# Designing a minibinder against a Berryella wangjianweii cupin

Target cupin, possibly one domain of the full protein: MPFVNLPVDAPAKLATLVGHRMGQQPTRCLTRDEDVDVRLLAFSCGEGLVDTRCAADTLYLVLEGMAQVTCGNRRVALCAGEVLRVPAKVAHSVTGEGGFKMLQIALGDACEPDGVLDAHGLGVLG

Starting binder, 77 residues: GRFVFQASALSPADREEAARALERGGEAFFRALLRISRRRRFTEDEAMEVLEEAQLVMPYSESVRYTRRLRAYYKAQ

Here is the predicted structure of the unmutated complex.
């Protein structure tokens, strides 16, 4: 149940622990646990998660940049330092015009999105 | 360049094998990780450490699936 991939004896800014990589959405796992999944995510410009439903209650905290979370017909901007809860099984998307980095906390297994937007368009959803 | 693994459980030869596989894609990497894990008798934590390094250069959706598959592999052992 330990936290992983984090410094023990010095503080770190979370945004520095994951970098942008266009066409990929690099992740850094902070836990190894089936009951709680904490990870850092980095998205380049025009990238994001689309049509995502997490099996678990989930928090998104933006570390750098700005994300837009869409649930149904509601859209919510999430700036650096802000958090949004998405309850289990609620369909949502997380996107941004610019690149952004976020912390994702799921109170269960990791989220698996149905699709990802990359810098070249609508991504794998086609 | 080729991704360089830092995980302490990997010998230099295993690091090269894993890196070459990762150049071919996530599935090739995952199969190589399982081969190395069996050959070197990695604990789940040792294998996860290697996977977590690869996830820094891997699509997010693949990363989650490989984590689940690696857990399932060790549960079956």
């Amino acid at each position: 149940m330990p936290f992983v991939n984090l410094p023990v004896d010095a503080p770190a800014k979370l945004a520095t622990l994951v970098g942008h990589r266009m066409g990929q959405q690099p992740t850094r796992c902070l836990t190894r646990d089936e009951d709680v999944d904490v990870r850092l995510l980095a998205f380049s410009c025009g990238e994001g998660l689309v049509d995502t439903r997490c099996a678990a209650d989930t928090l998104y905290l933006v570390l750098e940049g700005m994300a837009q979370v869409t649930c149904g017909n509601r859209r919510v901007a999430l700036c650096a330092g802000e958090v949004l809860r998405v309850p289990a099984k609620v369909a949502h998307s997380v996107t941004g015009e610019g690149g952004f980095k976020m912390l994702q906390i799921a109170l269960g297994d990791a989220c698996e999105p149905d699709g990802v937007l990359d810098a070249h368009g609508l991504g794998v959803l086609g | 360049g080729r991704f360089v693994f830092q995980a302490s459980a990997l010998s230099p030869a295993d690091r090269e094998e894993a890196a070459r596989a990762l150049e071919r894609g996530g599935e090739a990497f995952f199969r190589a990780l399982l081969r190395i894990s069996r050959r070197r008798r990695f604990t789940e934590d040792e294998a996860m450490e290697v996977l977590e390094e690869a996830q820094l250069v891997m699509p997010y959706s693949e990363s989650v699936r490989y984590t689940r598959r690696l857990r399932a592999y060790y549960k079956a052992q």

The site combined target strands, including Thr27, Cys29 and Arg39, with loops around Gln25, Arg32 and Glu112. The binder faced it with its third and fourth helices. All structures and outcomes here were computed, and none was tested at the bench. Each step made replacements in the incumbent, the best binder up to that point.

## Step 1: Gln55Glu, Arg65Gly, Arg71Trp

Binder Gln55 paired backbones with target Thr27. Arg65 formed a salt bridge with target Glu112, and Arg71 with target Asp109. Predicted binding was judged far worse than the incumbent's. No reliable pose emerged, possibly because positive charge had been stripped from beside acidic target loops.

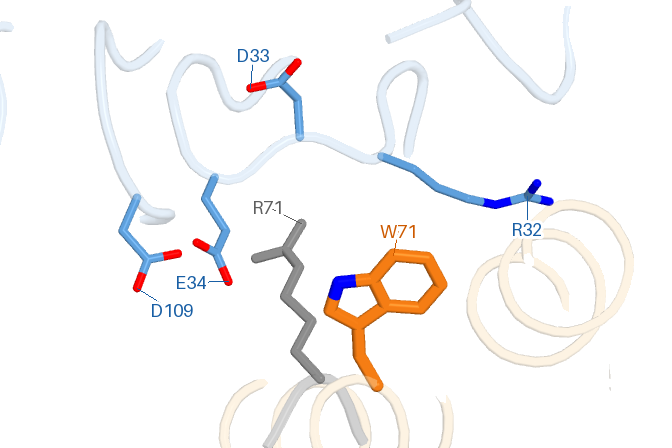
Arg71Trp, overlaid on the earlier pose, near target Glu34 and Asp109, with the old side chain gray, the new one orange and target residues blue. In every panel, a dashed line is a polar contact in that particular model; a bond that most other predictions lack is treated as absent in the text.

## Step 2: Glu49Asp, Glu52Met, Val64Phe, Arg71Lys

Binder Glu49 grazed target Arg32, while Glu52 bridged to it and hydrogen-bonded to target Asn5. Val64 rested on target Ala110, and Arg71 reached target Asp109. The set amounted to a large loss for predicted binding. The model could not place the variant; losing Glu52's polar bonds or crowding position 64 may have contributed.

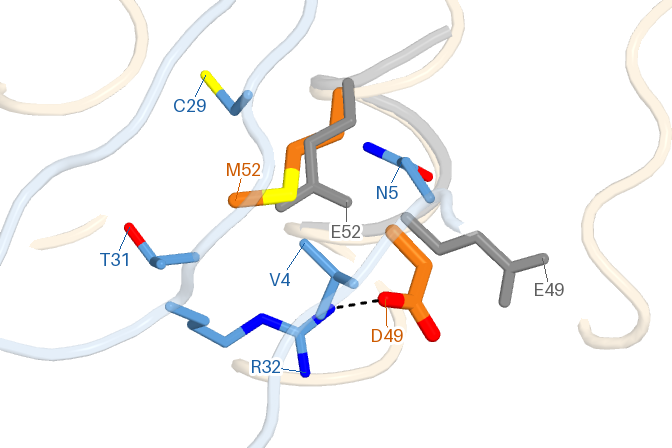
Glu52Met and Glu49Asp near target Asn5, Cys29 and Arg32.

## Step 3: Ser61Trp

Binder Ser61, in the fourth helix, only brushed target Pro113. The variant's predicted affinity increased, and it became the incumbent. Tryptophan lay against target Pro113 and Val116, probably burying enough nonpolar surface to outweigh binder Tyr60's lost packing on target Thr27.

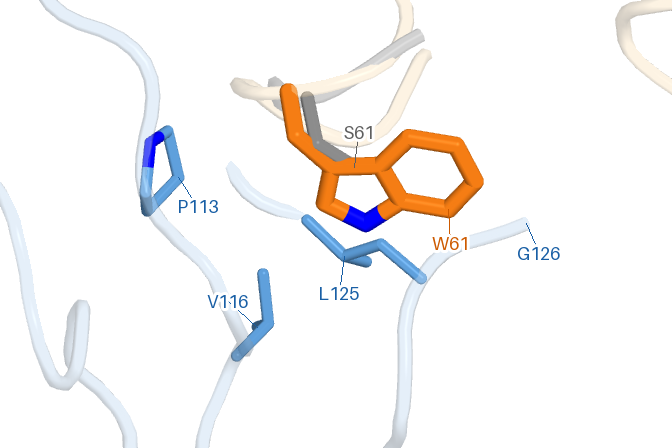
Ser61Trp near target Pro113 and Val116.

## Step 4: Asp45Leu, Val64Lys

Binder Asp45 formed a salt bridge with target Arg32, and Val64 touched target Ala110. As a result of the pair, much predicted affinity was lost. The pose became uncertain. Either removing the bridge or putting a long, charged side chain on a small nonpolar contact could have been responsible.

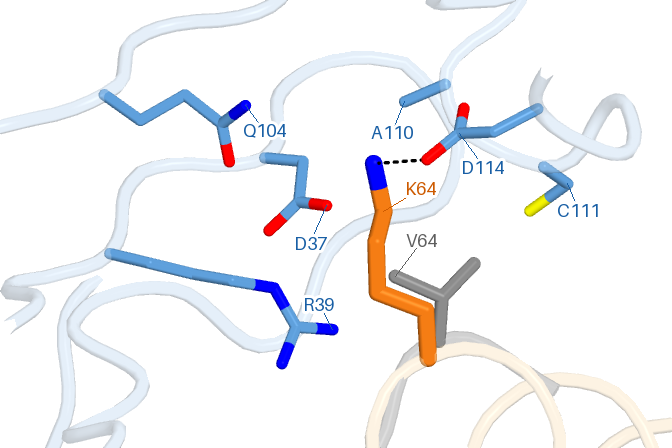
Val64Lys near target Arg39 and Ala110.

## Step 5: Glu44Lys, Glu62Gln, Arg68Lys

Binder Glu44 and Glu62 had no lasting target contacts. Arg68 bridged to target Asp109 and Glu112 and bonded to the Ala110 backbone. With these replacements, modelled binding went up, and all were kept.

Lys68 retained only the Glu112 interaction, positions 44 and 62 stayed clear, and binder Arg71 gained a bond to target Arg32's backbone. The contacts did not clearly explain the gain, though a more positive binder may have suited the acidic loops.

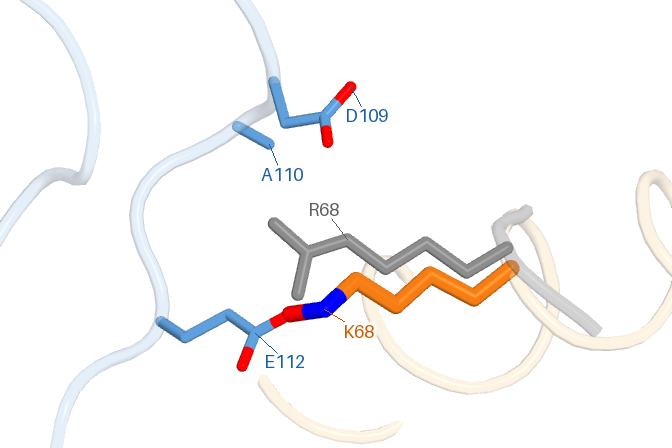
Arg68Lys near target Asp109, Ala110 and Glu112.

## Step 6: Met58Leu, Arg71His

Binder Met58, in the loop between the interface helices, skimmed target Gln24 to Pro26. Arg71 bonded to target Arg32's backbone and bridged to Glu34. Against the incumbent, computed binding was judged worse. Leu58 sat much as methionine had, but His71 merely leaned on target Glu34, suggesting that arginine's reach and charge mattered.

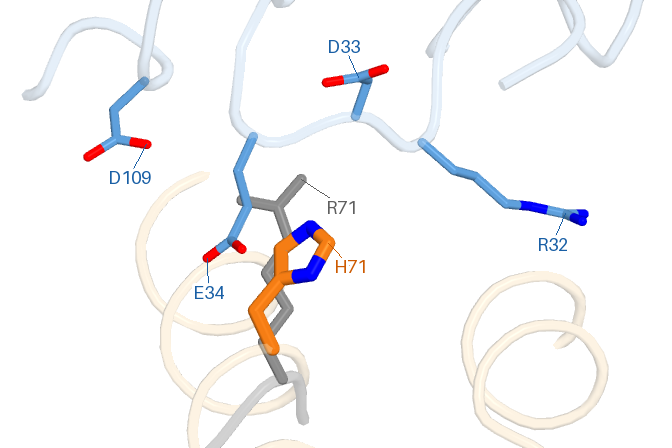
Arg71His near target Arg32, Asp33 and Glu34.

## Step 7: Leu56Arg, Lys75His

Binder Leu56 lay against target Arg28, and Lys75 formed a salt bridge with target Glu34. The pair was a loss for predicted binding. Arg56 brought positive charge close to target Arg28, His75 lost the bridge, and Arg71 released target Arg32's backbone. Poorer electrostatics apparently outweighed some new packing elsewhere.

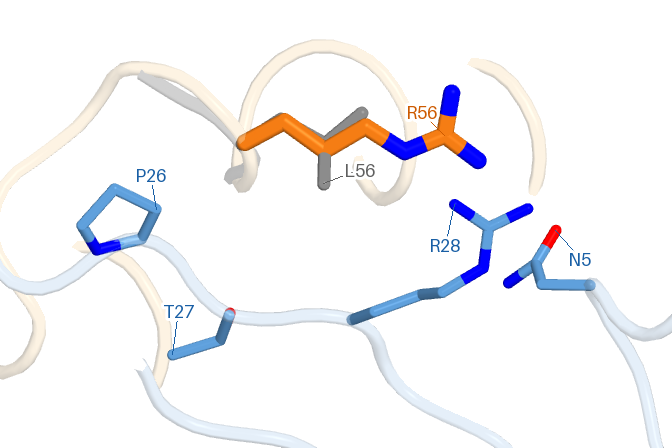
Leu56Arg near target Thr27 and Arg28.

## Step 8: Pro59Leu

Binder Pro59, in the connecting loop, lightly touched target Gln24 and Gln25. The variant's predicted affinity decreased sharply, and no dependable pose was found. So faint a contact could hardly explain this; a bulky nonpolar side chain may have fitted the turn poorly.

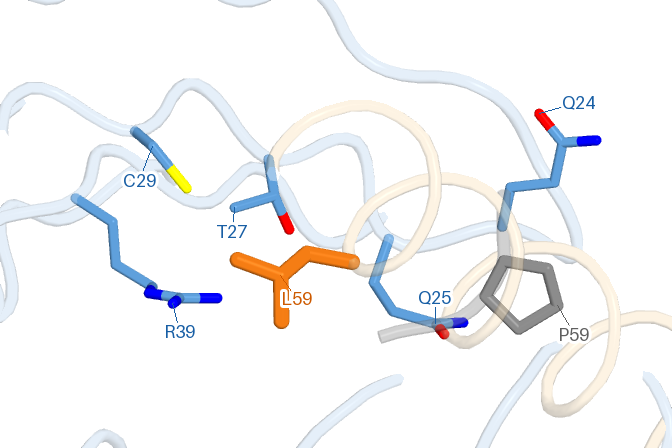
Pro59Leu, overlaid on the earlier pose, near target Gln24 and Gln25.

## Step 9: Gln55Met, Thr67Arg

Binder Gln55 held target Thr27 through its backbone, while Thr67 had no persistent partner. With the pair, predicted affinity was gained, making this the incumbent.

Met55 kept the backbone bond and added packing on target Thr27 and Cys29. Arg67 reached target Asp37 and the Thr31 backbone, despite the like charge of Arg39 nearby. Binder Met58 also paired backbones with target Gln25, and Ser63 bonded to target Arg39. Both replacements plausibly helped by reaching unused surface, but neither was tested alone.

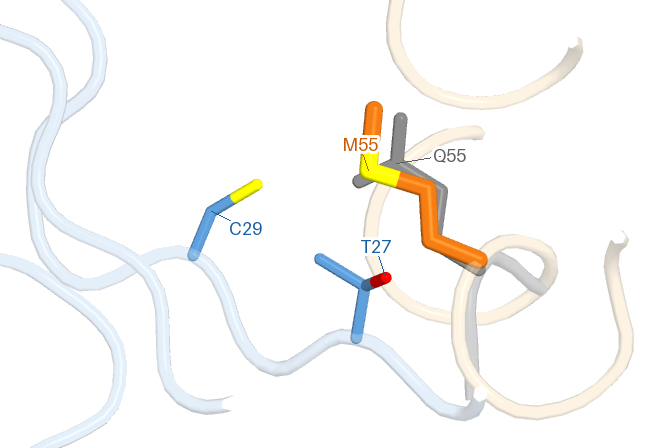
Gln55Met near target Thr27 and Cys29.

## Step 10: Glu49Ala, Glu52Phe, Leu56Gln, Tyr60Met

Binder Glu49 and Leu56 were marginal contacts, and Glu52 held target Asn5 and Arg32. Tyr60 nestled against target Gln25, Leu41 and Leu49, bonding to Gln104 and the Cys111 backbone. Once these replacements were applied, modelled binding went down steeply. The variant had no trustworthy pose, perhaps because methionine lacked tyrosine's ring and hydroxyl, and phenylalanine lacked glutamate's charge.

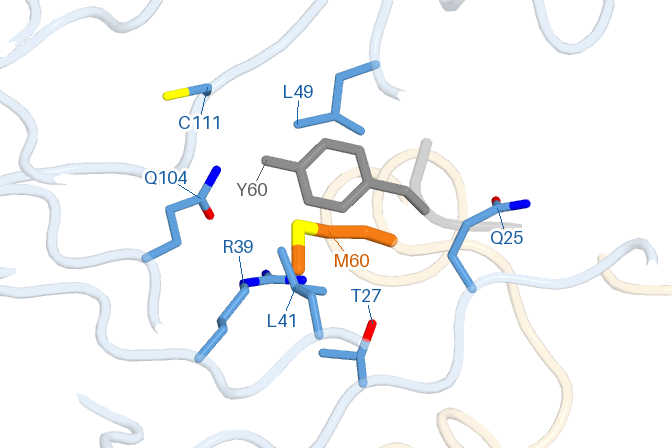
Tyr60Met, overlaid on the earlier pose, near target Leu41, Leu49 and Gln104.

## Step 11: Glu52Gln, Met55Ile

Binder Glu52 engaged target Asn5 and Arg32, and Met55 covered target Thr27 and Cys29. Predicted binding was judged far worse, with no settled pose. Both replacements looked conservative, but glutamine cannot form a salt bridge, and isoleucine's branch near the backbone may have disturbed the pairing with target Thr27.

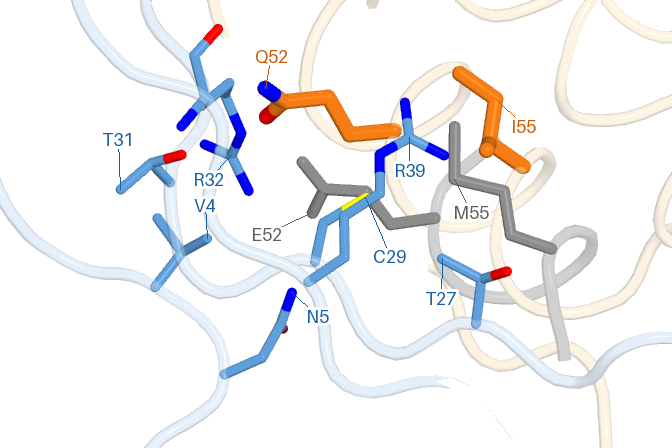
Glu52Gln and Met55Ile, overlaid on the earlier pose, near target Asn5, Thr27, Cys29 and Arg32.

## Step 12: Leu56Pro, Met58Phe, Val64Arg, Lys75Arg

Binder Leu56 skimmed target Arg28 and its neighbours, Met58 paired backbones with target Gln25, Val64 touched target Ala110, and Lys75 bridged to target Glu34. Together the replacements were a heavy loss for predicted binding. The complex could not be modelled reliably. Proline may have distorted the third helix, and position 64 had again been enlarged.

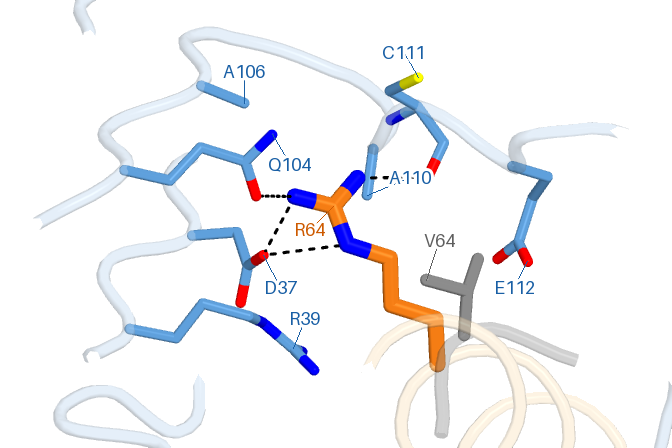
Val64Arg near target Arg39, Gln104 and Ala110.

## Step 13: Glu23Asp, Val57Met, Pro59Asn

Binder Glu23 lay off the interface. Val57 touched target Arg21 and made a backbone hydrogen bond with Gln24, which Pro59 grazed. Predicted affinity was roughly maintained, and the incumbent stayed. Met57 still touched target Arg21, while the bond to Gln24 passed to Asn59, apparently an even trade.

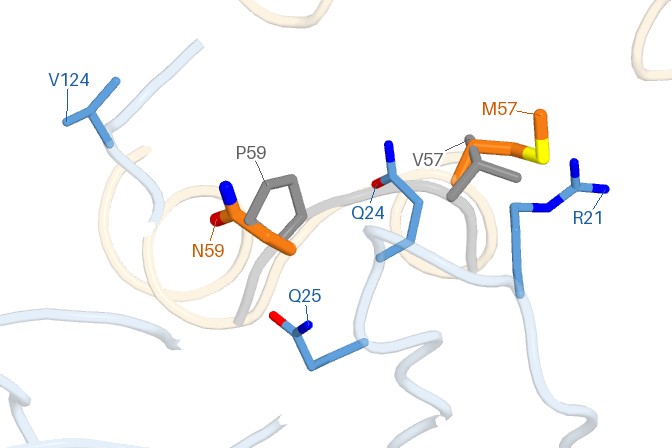
Val57Met and Pro59Asn near target Arg21, Gln24 and Gln25.

## Step 14: Met55Thr, Met58Glu, Arg71Lys

Binder Met55 and Met58 paired backbones with target Thr27 and Gln25, respectively. Arg71 bonded to the backbone of target Arg32 and Asp33. The replacements cost much predicted affinity and left the pose unresolved. Threonine may have been too short to cover target Cys29, and lysine could not easily reproduce arginine's spread of hydrogen bonds.

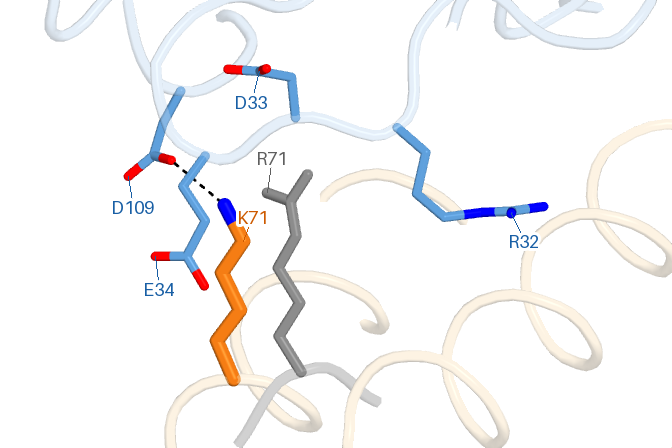
Arg71Lys near target Arg32, Asp33 and Glu34.

## Step 15: Ser37Ala, Val57Met, Pro59Ser, Trp61Ser

Binder Ser37 was away from the target, Val57 engaged target Arg21 and Gln24, Pro59 brushed target Gln24 and Gln25, and Trp61 now rested on target Leu125. With this set, modelled binding went up, and the variant became the incumbent.

Ala37 remained uninvolved, Met57 preserved valine's contacts, Ser59 stayed peripheral, and Ser61 only grazed target Pro113 and Val116. The contacts offered no explanation, but the tryptophan from step 3 was evidently dispensable in this setting.

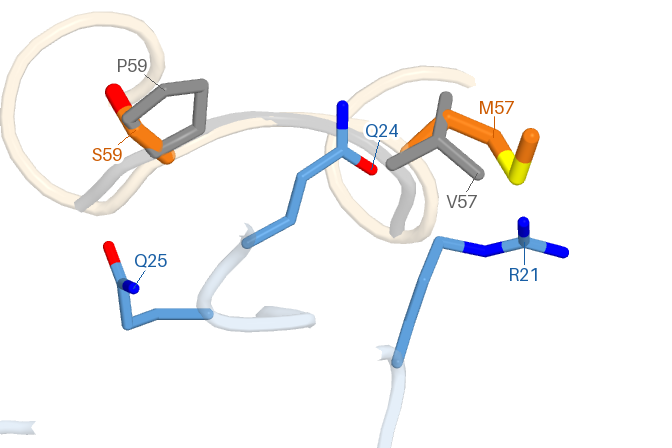
Val57Met and Pro59Ser near target Arg21, Gln24 and Gln25.

## Step 16: Glu49Arg, Glu52Gln, Leu56Met, Met58Arg

Binder Glu49 grazed target Arg32 and Glu52 bridged to it. Leu56 skimmed target Arg21, and Met58 paired backbones with target Gln25. Computed binding was judged far below the incumbent's. No convincing pose appeared, plausibly because acids beside target Arg32 had become neutral or repulsive.

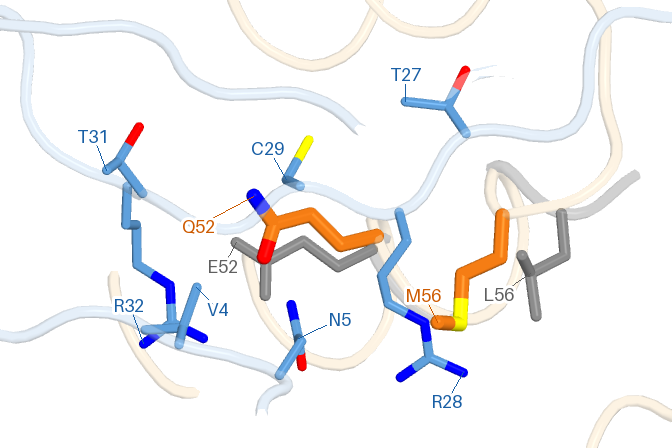
Leu56Met and Glu52Gln, overlaid on the earlier pose, near target Asn5, Arg28 and Arg32.

## Step 17: Leu56Thr, Ser59Asp, Ser63Thr, Arg71Gln

Binder Leu56 and Ser59 lightly touched the target around Arg21 and Gln24, and Ser63 bonded to target Arg39. Arg71 held target Asp109 and the backbone of Arg32 and Asp33. The set was a loss for predicted binding.

Thr56 gained a backbone hydrogen bond with target Arg21, Asp59 stayed marginal, and Thr63 kept serine's bond. Gln71 retained only packing on target Glu34, the likeliest cause, even though binder Arg67 picked up target Arg32's backbone.

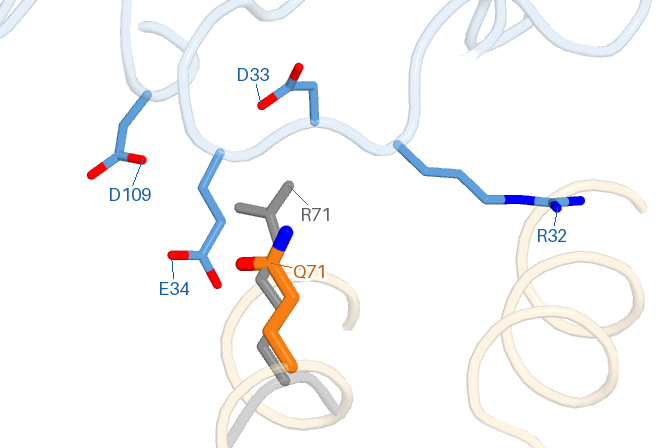
Arg71Gln near target Arg32, Glu34 and Asp109.

## The resulting design

The step 15 variant was best overall, with a confidently modelled interface and far better predicted binding than the start. It carried Ser37Ala, Glu44Lys, Gln55Met, Val57Met, Pro59Ser, Glu62Gln, Thr67Arg and Arg68Lys.

Final binder: GRFVFQASALSPADREEAARALERGGEAFFRALLRIARRRRFTKDEAMEVLEEAMLMMSYSQSVRYRKRLRAYYKAQ

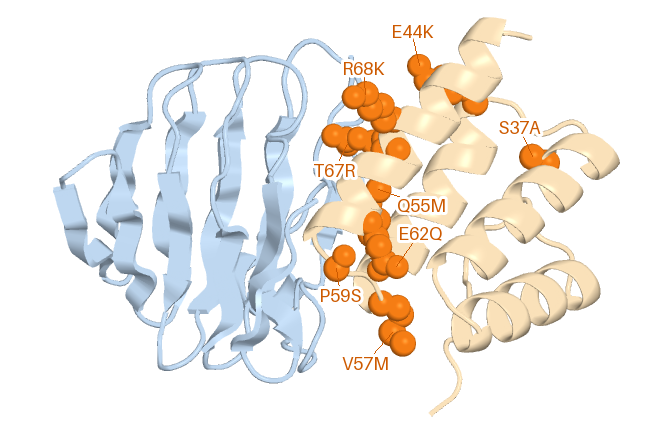
The whole final complex, with the target pale blue, the binder pale orange and side chains differing from the start as orange spheres.

## What the target wants from a binder

The predictions favored binder acids at 45 and 52 facing target Arg32, and basic residues at 67, 68, 71 and 75 facing target Asp37, Glu112, Asp109 and Glu34. Between these groups, they favored methionine at 55 over target Thr27 and Cys29, backbone bonds from 55, 57 and 58, and a hydroxyl at 63 for target Arg39. Binder Tyr60 supplied both nonpolar packing and hydrogen bonds. Position 64 suited a small nonpolar residue, and 59 tolerated small polar ones.

The predictions disfavored replacing binder Glu52 or Arg71, enlarging Val64, branching near the backbone at 55, and placing positive charge beside target Arg28. These cautions came from combined replacements, so individual blame remained an inference; only leucine at 59 was predicted to be harmful on its own.